# Designing a minibinder for Ras and Rab interactor 1

The target is the Ras-associating domain of human Ras and Rab interactor 1: FQHLLRVAYQDPSSGCTSKTLAVPPEASIATLNQLCATKFRVTQPNTFGLFLYKEQGYHRLPPGALAHRLPTTGYLVYRRAEW

The starting design is a 76-residue minibinder: MRLSRENLFHMIHIVEFDAHADPAPDNPDYYIVRLSKREMRRLIRETRKAIRRYRGTKKGEIAKMLLKIFKKAQAQ

Folding the sequences together gives this model.
Amino acid sequence: FQHLLRVAYQDPSSGCTSKTLAVPPEASIATLNQLCATKFRVTQPNTFGLFLYKEQGYHRLPPGALAHRLPTTGYLVYRRAEW
Amino acid sequence: MRLSRENLFHMIHIVEFDAHADPAPDNPDYYIVRLSKREMRRLIRETRKAIRRYRGTKKGEIAKMLLKIFKKAQAQ
Repeated sequence: FQHLLRVAYQDPSSGCTSKTLAVPPEASIATLNQLCATKFRVTQPNTFGLFLYKEQGYHRLPPGALAHRLPTTGYLVYRRAEW
Repeated sequence: MRLSRENLFHMIHIVEFDAHADPAPDNPDYYIVRLSKREMRRLIRETRKAIRRYRGTKKGEIAKMLLKIFKKAQAQ
């Protein structure tokens, strides 16, 4: 019922780590944001967003989009929206 | 080992290898990944698995490029 998504956590001062999330079926990006906040133990989760990194750029994913409809190209990154 | 942001993300997502990477002090586009000899051997093993998994694709060619980088770092 769940599928696995790899997510990189990226912070300018503490660097980069990564984890695999077990994602419920039909999960939204908003749900993924909540899972990432818990998994990476961030203190101000409302300042974070999920981004697709491709072509050397970050593209913010809308919170209403569905995780299972993400493109197969690009890399999922959890980071602050304002860097 | 010093990796560009692009190669770090390739390692995380194509090779599926988790590691902590610190920002490089001299350039924000680079990261330092510190691995033990055992972790380095595991990284190389997982990279070879990724080459096989993605044979004939762009991801496979990226994994081959990463293997060269990782083997060079291992020799140091």

The site lies mostly on the target's strands. Target Ala8, Tyr53, Tyr75 and Val77 offer a largely nonpolar surface to the binder's first helix, with target Arg6 alongside. The binder's following loop and second strand run along target Ser14 to Ser18.

All structures and outcomes here come from computation, and none from experiment. Each round makes replacements in the baseline, the best design so far, and is compared with it.

## Round 1

Q: What does E16K/F17S/D18S/A21Q do to the starting design?

A: It brings a large predicted loss. The binder can no longer be placed reliably. In the baseline, its Asp18 forms a salt bridge with target Arg6, and its Glu16 rests against the same arginine. Removing both acids while adding a lysine may disfavor that positive site, though the four replacements cannot be separated.

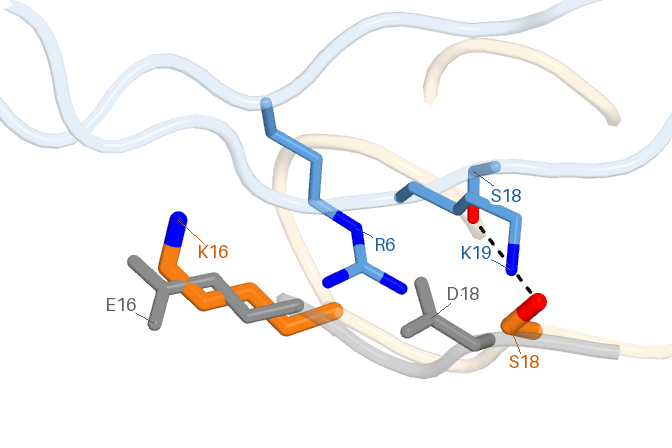
D18S and E16K are shown with target Arg6, Ser18 and Lys19, with old side chains gray, new ones orange and target residues blue. Each close-up shows one of several predicted models, with close polar atoms joined by dashes; the discussion ignores those that don't recur across predictions.

## Round 2

Q: How does E6D/E16G fare?

A: The pair is predicted to diminish binding. Binder Asp6 keeps the hydrogen bond to target Tyr53, while binder Gly16 trades packing against target Arg6 for a backbone hydrogen bond. Binder Ala19 gains bonds to target Ser18, but binder His20 leaves target Thr17. Glycine's flexibility may carry a cost in this version of the loop.

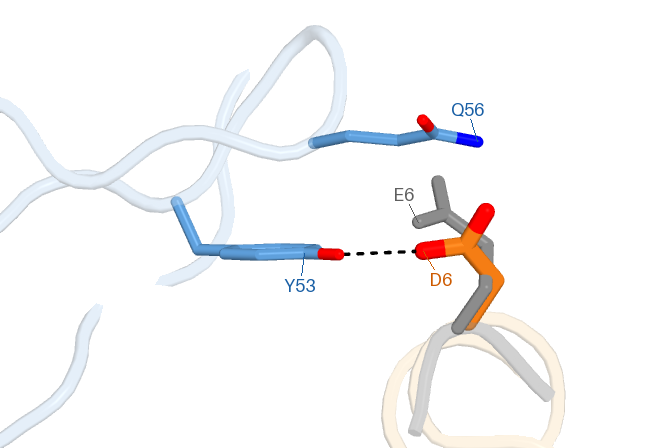
E6D is shown with target Tyr53 and Gln56.

## Round 3

Q: What follows from R5S/H20N?

A: The result is a predicted loss. Binder Ser5 hydrogen-bonds to target Gln10, which the arginine only grazes, and binder Asn20 still meets target Thr17. Other contacts shift both ways. The binder's Ile12 loses its backbone bond to target Arg6 and its Glu16 loses packing there, which may outweigh the additions.

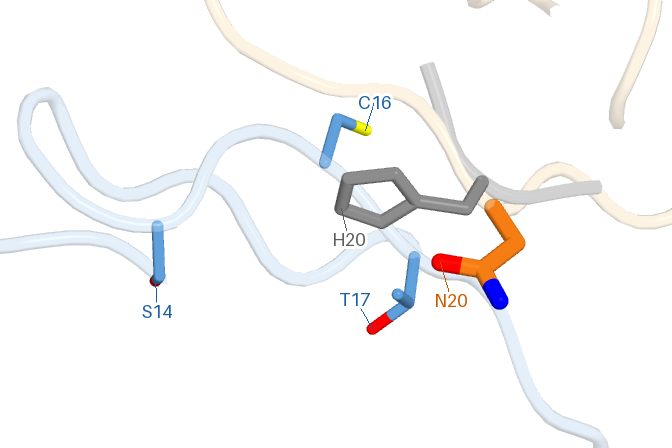
H20N appears with target Ser14, Cys16 and Thr17.

## Round 4

Q: What happens with I12F/A21G?

A: Binding is predicted to diminish sharply, and the binder adopts a different pose. Its residue 12 moves from target Arg6, Ala8 and Ser18 to Leu4 and Thr20. Its residue 21 gives up backbone pairing with target Cys16 for a bond to Gln10. Losing the original alignment plausibly explains the drop.

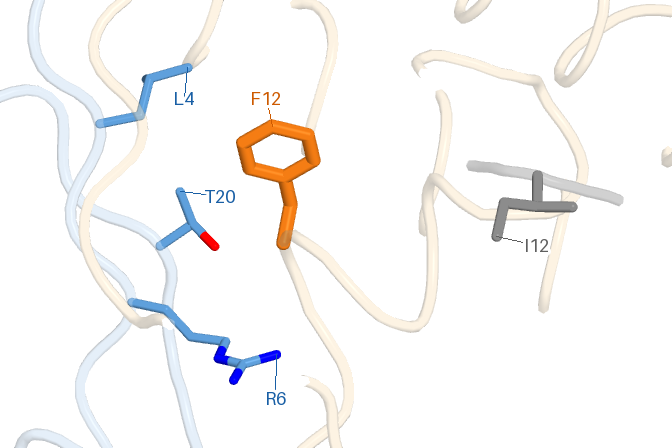
I12F is shown with target Leu4, Arg6 and Thr20, the old binder overlaid on the new pose.

## Round 5

Q: Where does R5Y/I12S/A19E/A21N lead?

A: It leads to a large predicted loss, with no dependable pose. In the baseline, binder Ile12 covers target Ala8 and Ser18. A small, polar serine may cover them poorly, but any of the four replacements could contribute.

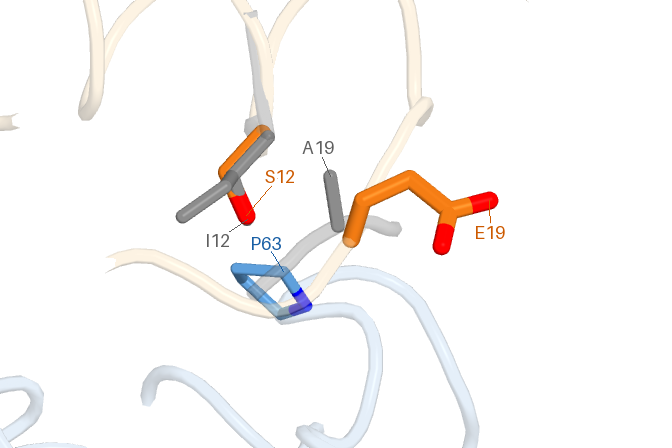
I12S and A19E are shown with target Pro63, the old binder overlaid on the new pose.

## Round 6

Q: What is the effect of H13G/A21Y/P23R/K59Q?

A: This set is predicted to diminish binding. Binder His13 lies against target Arg6, Tyr75 and Leu76, whereas glycine only brushes Tyr75 and generally destabilizes helices. Binder Tyr21 keeps the backbone bond to target Cys16, residue 23 shifts from target Ser14 and Gly15 to Pro12, and residue 59 loses a faint contact with target Thr72. The missing side chain at binder position 13 is a plausible cause, though it is not isolated.

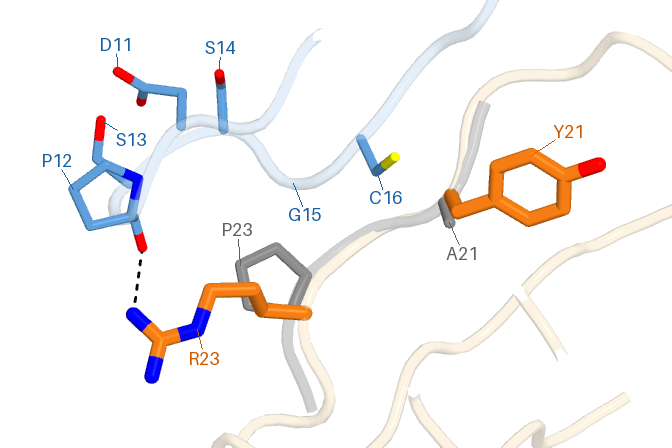
P23R and A21Y appear with target Asp11 through Cys16.

## Round 7

Q: How does R5M/I12F/D18S/A21G fare?

A: It gives a predicted gain and becomes the baseline. Binder Met5 settles against target Tyr53 and Tyr58, aromatic rings that suit its flexible, nonpolar chain. Binder Phe12 keeps isoleucine's contacts and adds target Cys16 and Thr17. Binder Ser18 gives up the salt bridge but hydrogen-bonds to target Arg6 and Ser18, while binder Gly21 preserves the pairing with target Cys16.

Since I12F/A21G alone changes the pose in round 4, M5 or S18 substitution in the binder (R5M, D18S or both) appears to let that pair fit the original site.

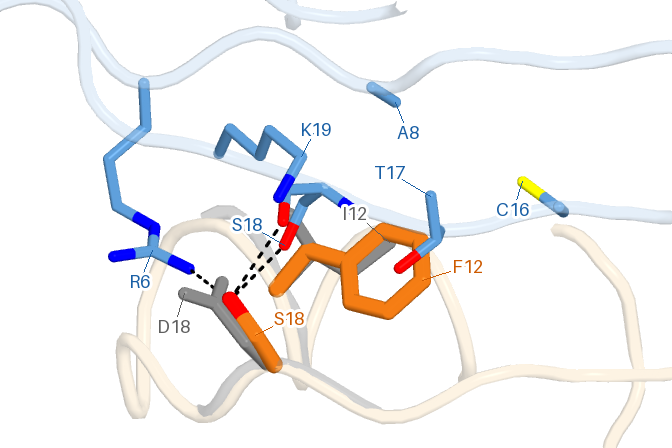
I12F and D18S are shown with target Arg6, Ala8 and Cys16 through Lys19.

## Round 8

Q: What does E6D/E16G do on this baseline?

A: Predicted binding is essentially unchanged, so the baseline stays. Binder Asp6 bonds to target Gln56 as well as Tyr53, and binder Gly16 again swaps packing for a backbone bond to target Arg6. Binder Ser18 loses its bond to that arginine, so gains and losses may cancel. The contrast with round 2 suggests that the surrounding sequence matters.

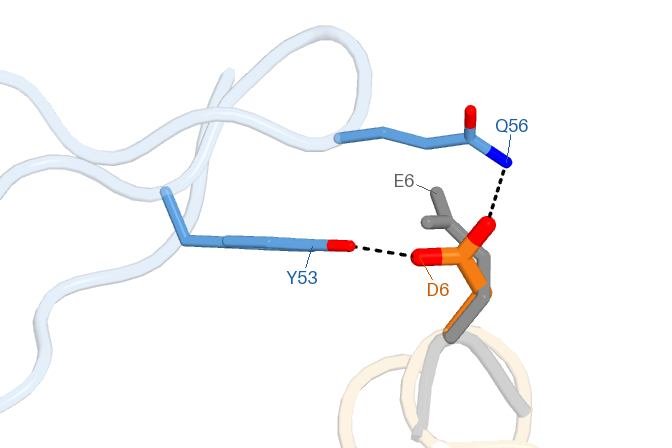
E6D appears beside target Tyr53 and Gln56.

## Round 9

Q: What comes of F17R/P23L?

A: A large predicted loss follows, and the binder's placement becomes uncertain. In the baseline, its Phe17 only skims target Arg6 and Ser18, and its Pro23 rests on target Gly15. Such modest contacts hardly explain the drop, so either residue may help shape the binder itself.

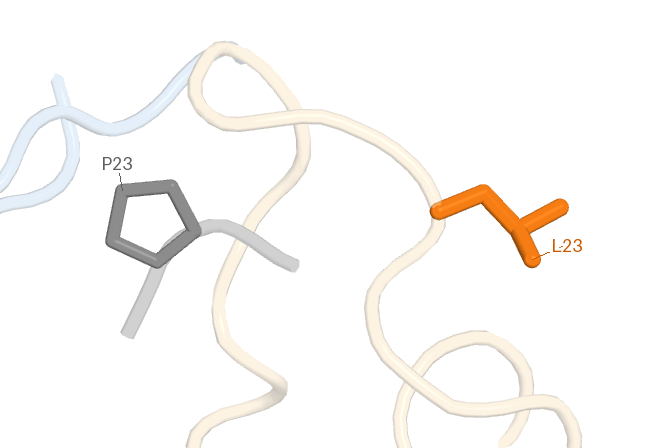
P23L is shown with the old binder overlaid on the new pose and no target residue near enough to draw.

## Round 10

Q: How does the design respond to F17E/Y31L?

A: Binding is predicted to diminish greatly. Binder Tyr31 hydrogen-bonds to target Gln10 and lies against Gly15 and Cys16. Leucine, shorter and without a hydroxyl, loses the bond and most of that packing. Binder residue 17 remains peripheral, although an effect of its new charge cannot be excluded.

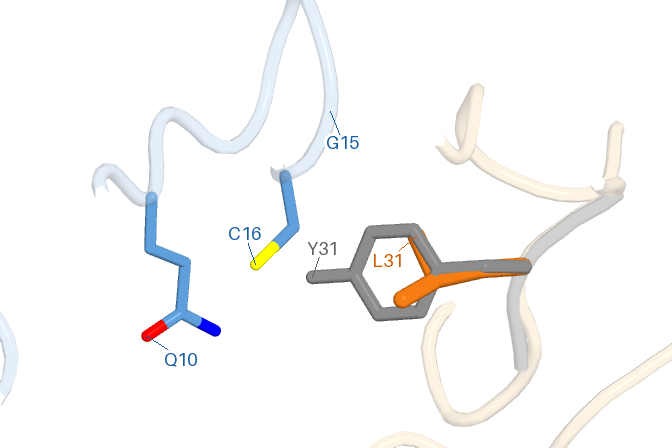
Y31L is shown with target Gln10, Gly15 and Cys16.

## Round 11

Q: What happens with G21F/K59N?

A: There is a slight predicted loss. Binder Phe21 keeps the backbone bond to target Cys16, but its ring adds no packing, and binder residue 59 loses its marginal contact with target Thr72. The cost may lie elsewhere, as binder Ser18 loses its bond to target Arg6 and binder Tyr31 its packing on target Gly15.

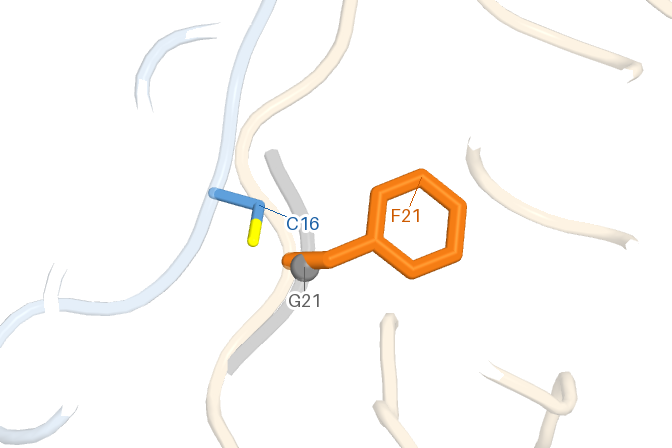
G21F appears with target Cys16.

## Round 12

Q: What follows from H13F/H20I?

A: The pair is predicted to boost binding and is carried forward. Binder Phe13 retains target Arg6 and Tyr75 and also reaches Val7 and Ala8, a nonpolar patch that should suit phenylalanine better than histidine. Binder Ile20 gives up a hydrogen bond to the backbone of target Ser14 and packing on Gly15. The contacts point toward position 13, though the two replacements come together.

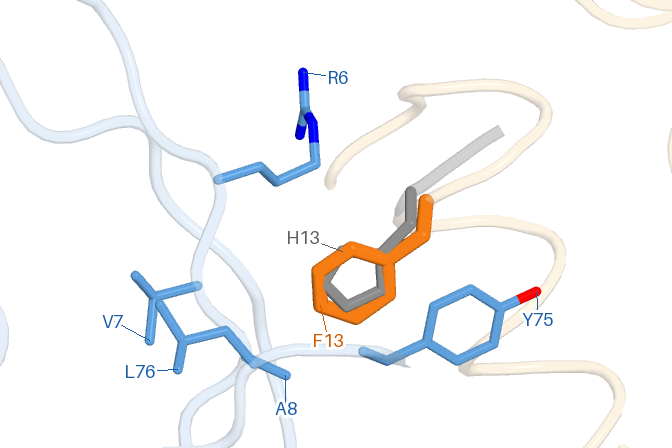
H13F is shown with target Arg6, Val7, Ala8, Tyr75 and Leu76.

## Round 13

Q: What is the effect of E6D/I20T?

A: Predicted binding holds about level, and the baseline stands. Binder Asp6 adds a hydrogen bond to target Gln56, while binder Thr20, like isoleucine, makes only glancing contacts. The binder's Pro23 and Tyr31 lose their packing on target Gly15, perhaps offsetting the new bond.

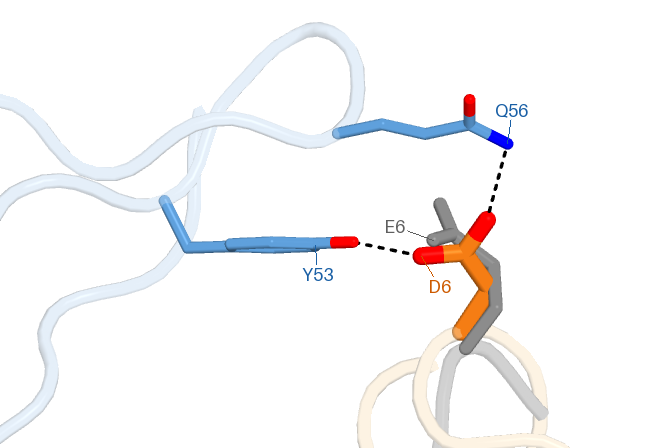
E6D is drawn with target Tyr53 and Gln56.

## Round 14

Q: Where does F13M/P23S lead?

A: It produces a large predicted loss, leaving no trustworthy pose. Methionine removes the binder's ring from target Arg6, Val7, Ala8 and Tyr75, while serine removes proline's rigidity beside target Ser14 and Gly15. Either or both could be responsible.

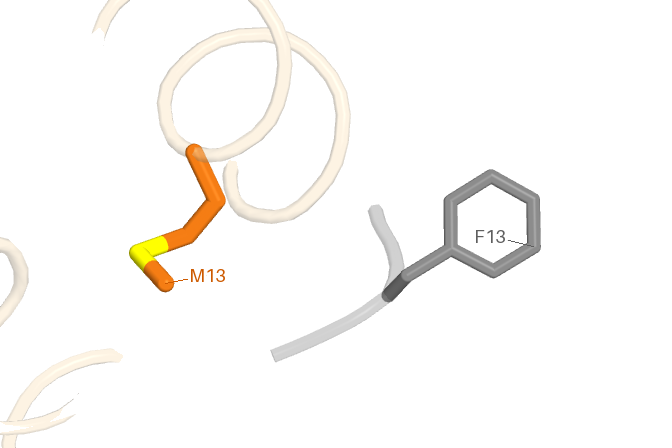
F13M is shown with the old binder overlaid on the new pose and no target residue near enough to draw.

## Round 15

Q: What comes of E6D/I20H?

A: A slight predicted gain makes this the new baseline. Binder Asp6 bonds to target Tyr53 and Gln56, and the binder's restored His20 regains its bond to the backbone of target Ser14 and its packing on Gly15. Only position 20 differs from round 13, suggesting a small advantage for histidine over threonine.

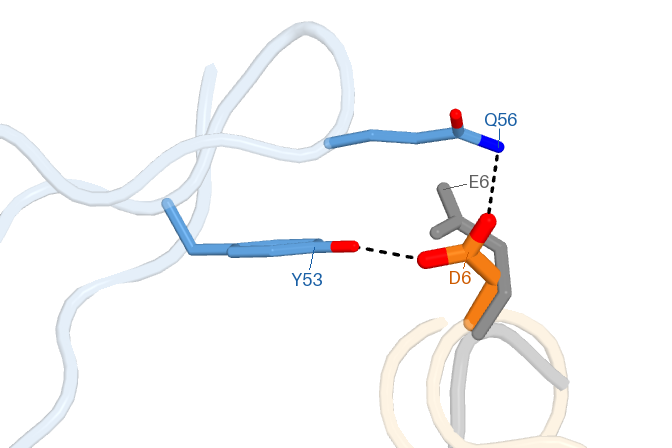
E6D is shown beside target Tyr53 and Gln56.

## The resulting design

The best design overall comes from round 15: MRLSMDNLFHMFFIVEFSAHGDPAPDNPDYYIVRLSKREMRRLIRETRKAIRRYRGTKKGEIAKMLLKIFKKAQAQ

It carries R5M/E6D/I12F/H13F/D18S/A21G and shows a large predicted gain over the start, with a confidently modelled interface.

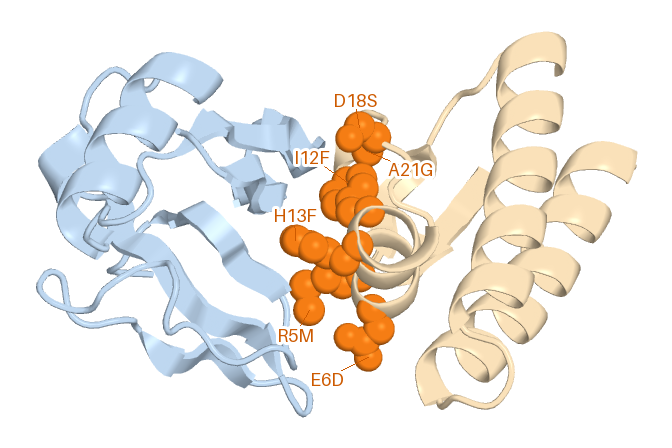
The whole complex is shown with the target pale blue, the binder pale orange and side chains that differ from the start as orange spheres.

## What this target wants

The predictions favor a binder helix with a nonpolar, aromatic face. Its Phe9, Phe12 and Phe13 gather around target Ala8, its Leu8 meets target Cys16, and its Met5 rests on target Tyr53 and Tyr58.

Hydrogen bonds border this core. They join an acid at binder position 6 to target Tyr53, binder His10 to target Tyr75, binder Ser18 to target Arg6 and Ser18, binder His20 to target Ser14, and binder Tyr31 to target Gln10. Binder position 21 pairs with target Cys16 through its backbone, so glycine suffices in the final sequence.

The predictions disfavor binders that replace Phe17, Pro23 or Tyr31, put very small residues at 12 or 13, or make the loop facing target Arg6 more positive by removing both acids and adding lysine. Each warning comes from combined replacements, whose effects can depend on the rest of the binder.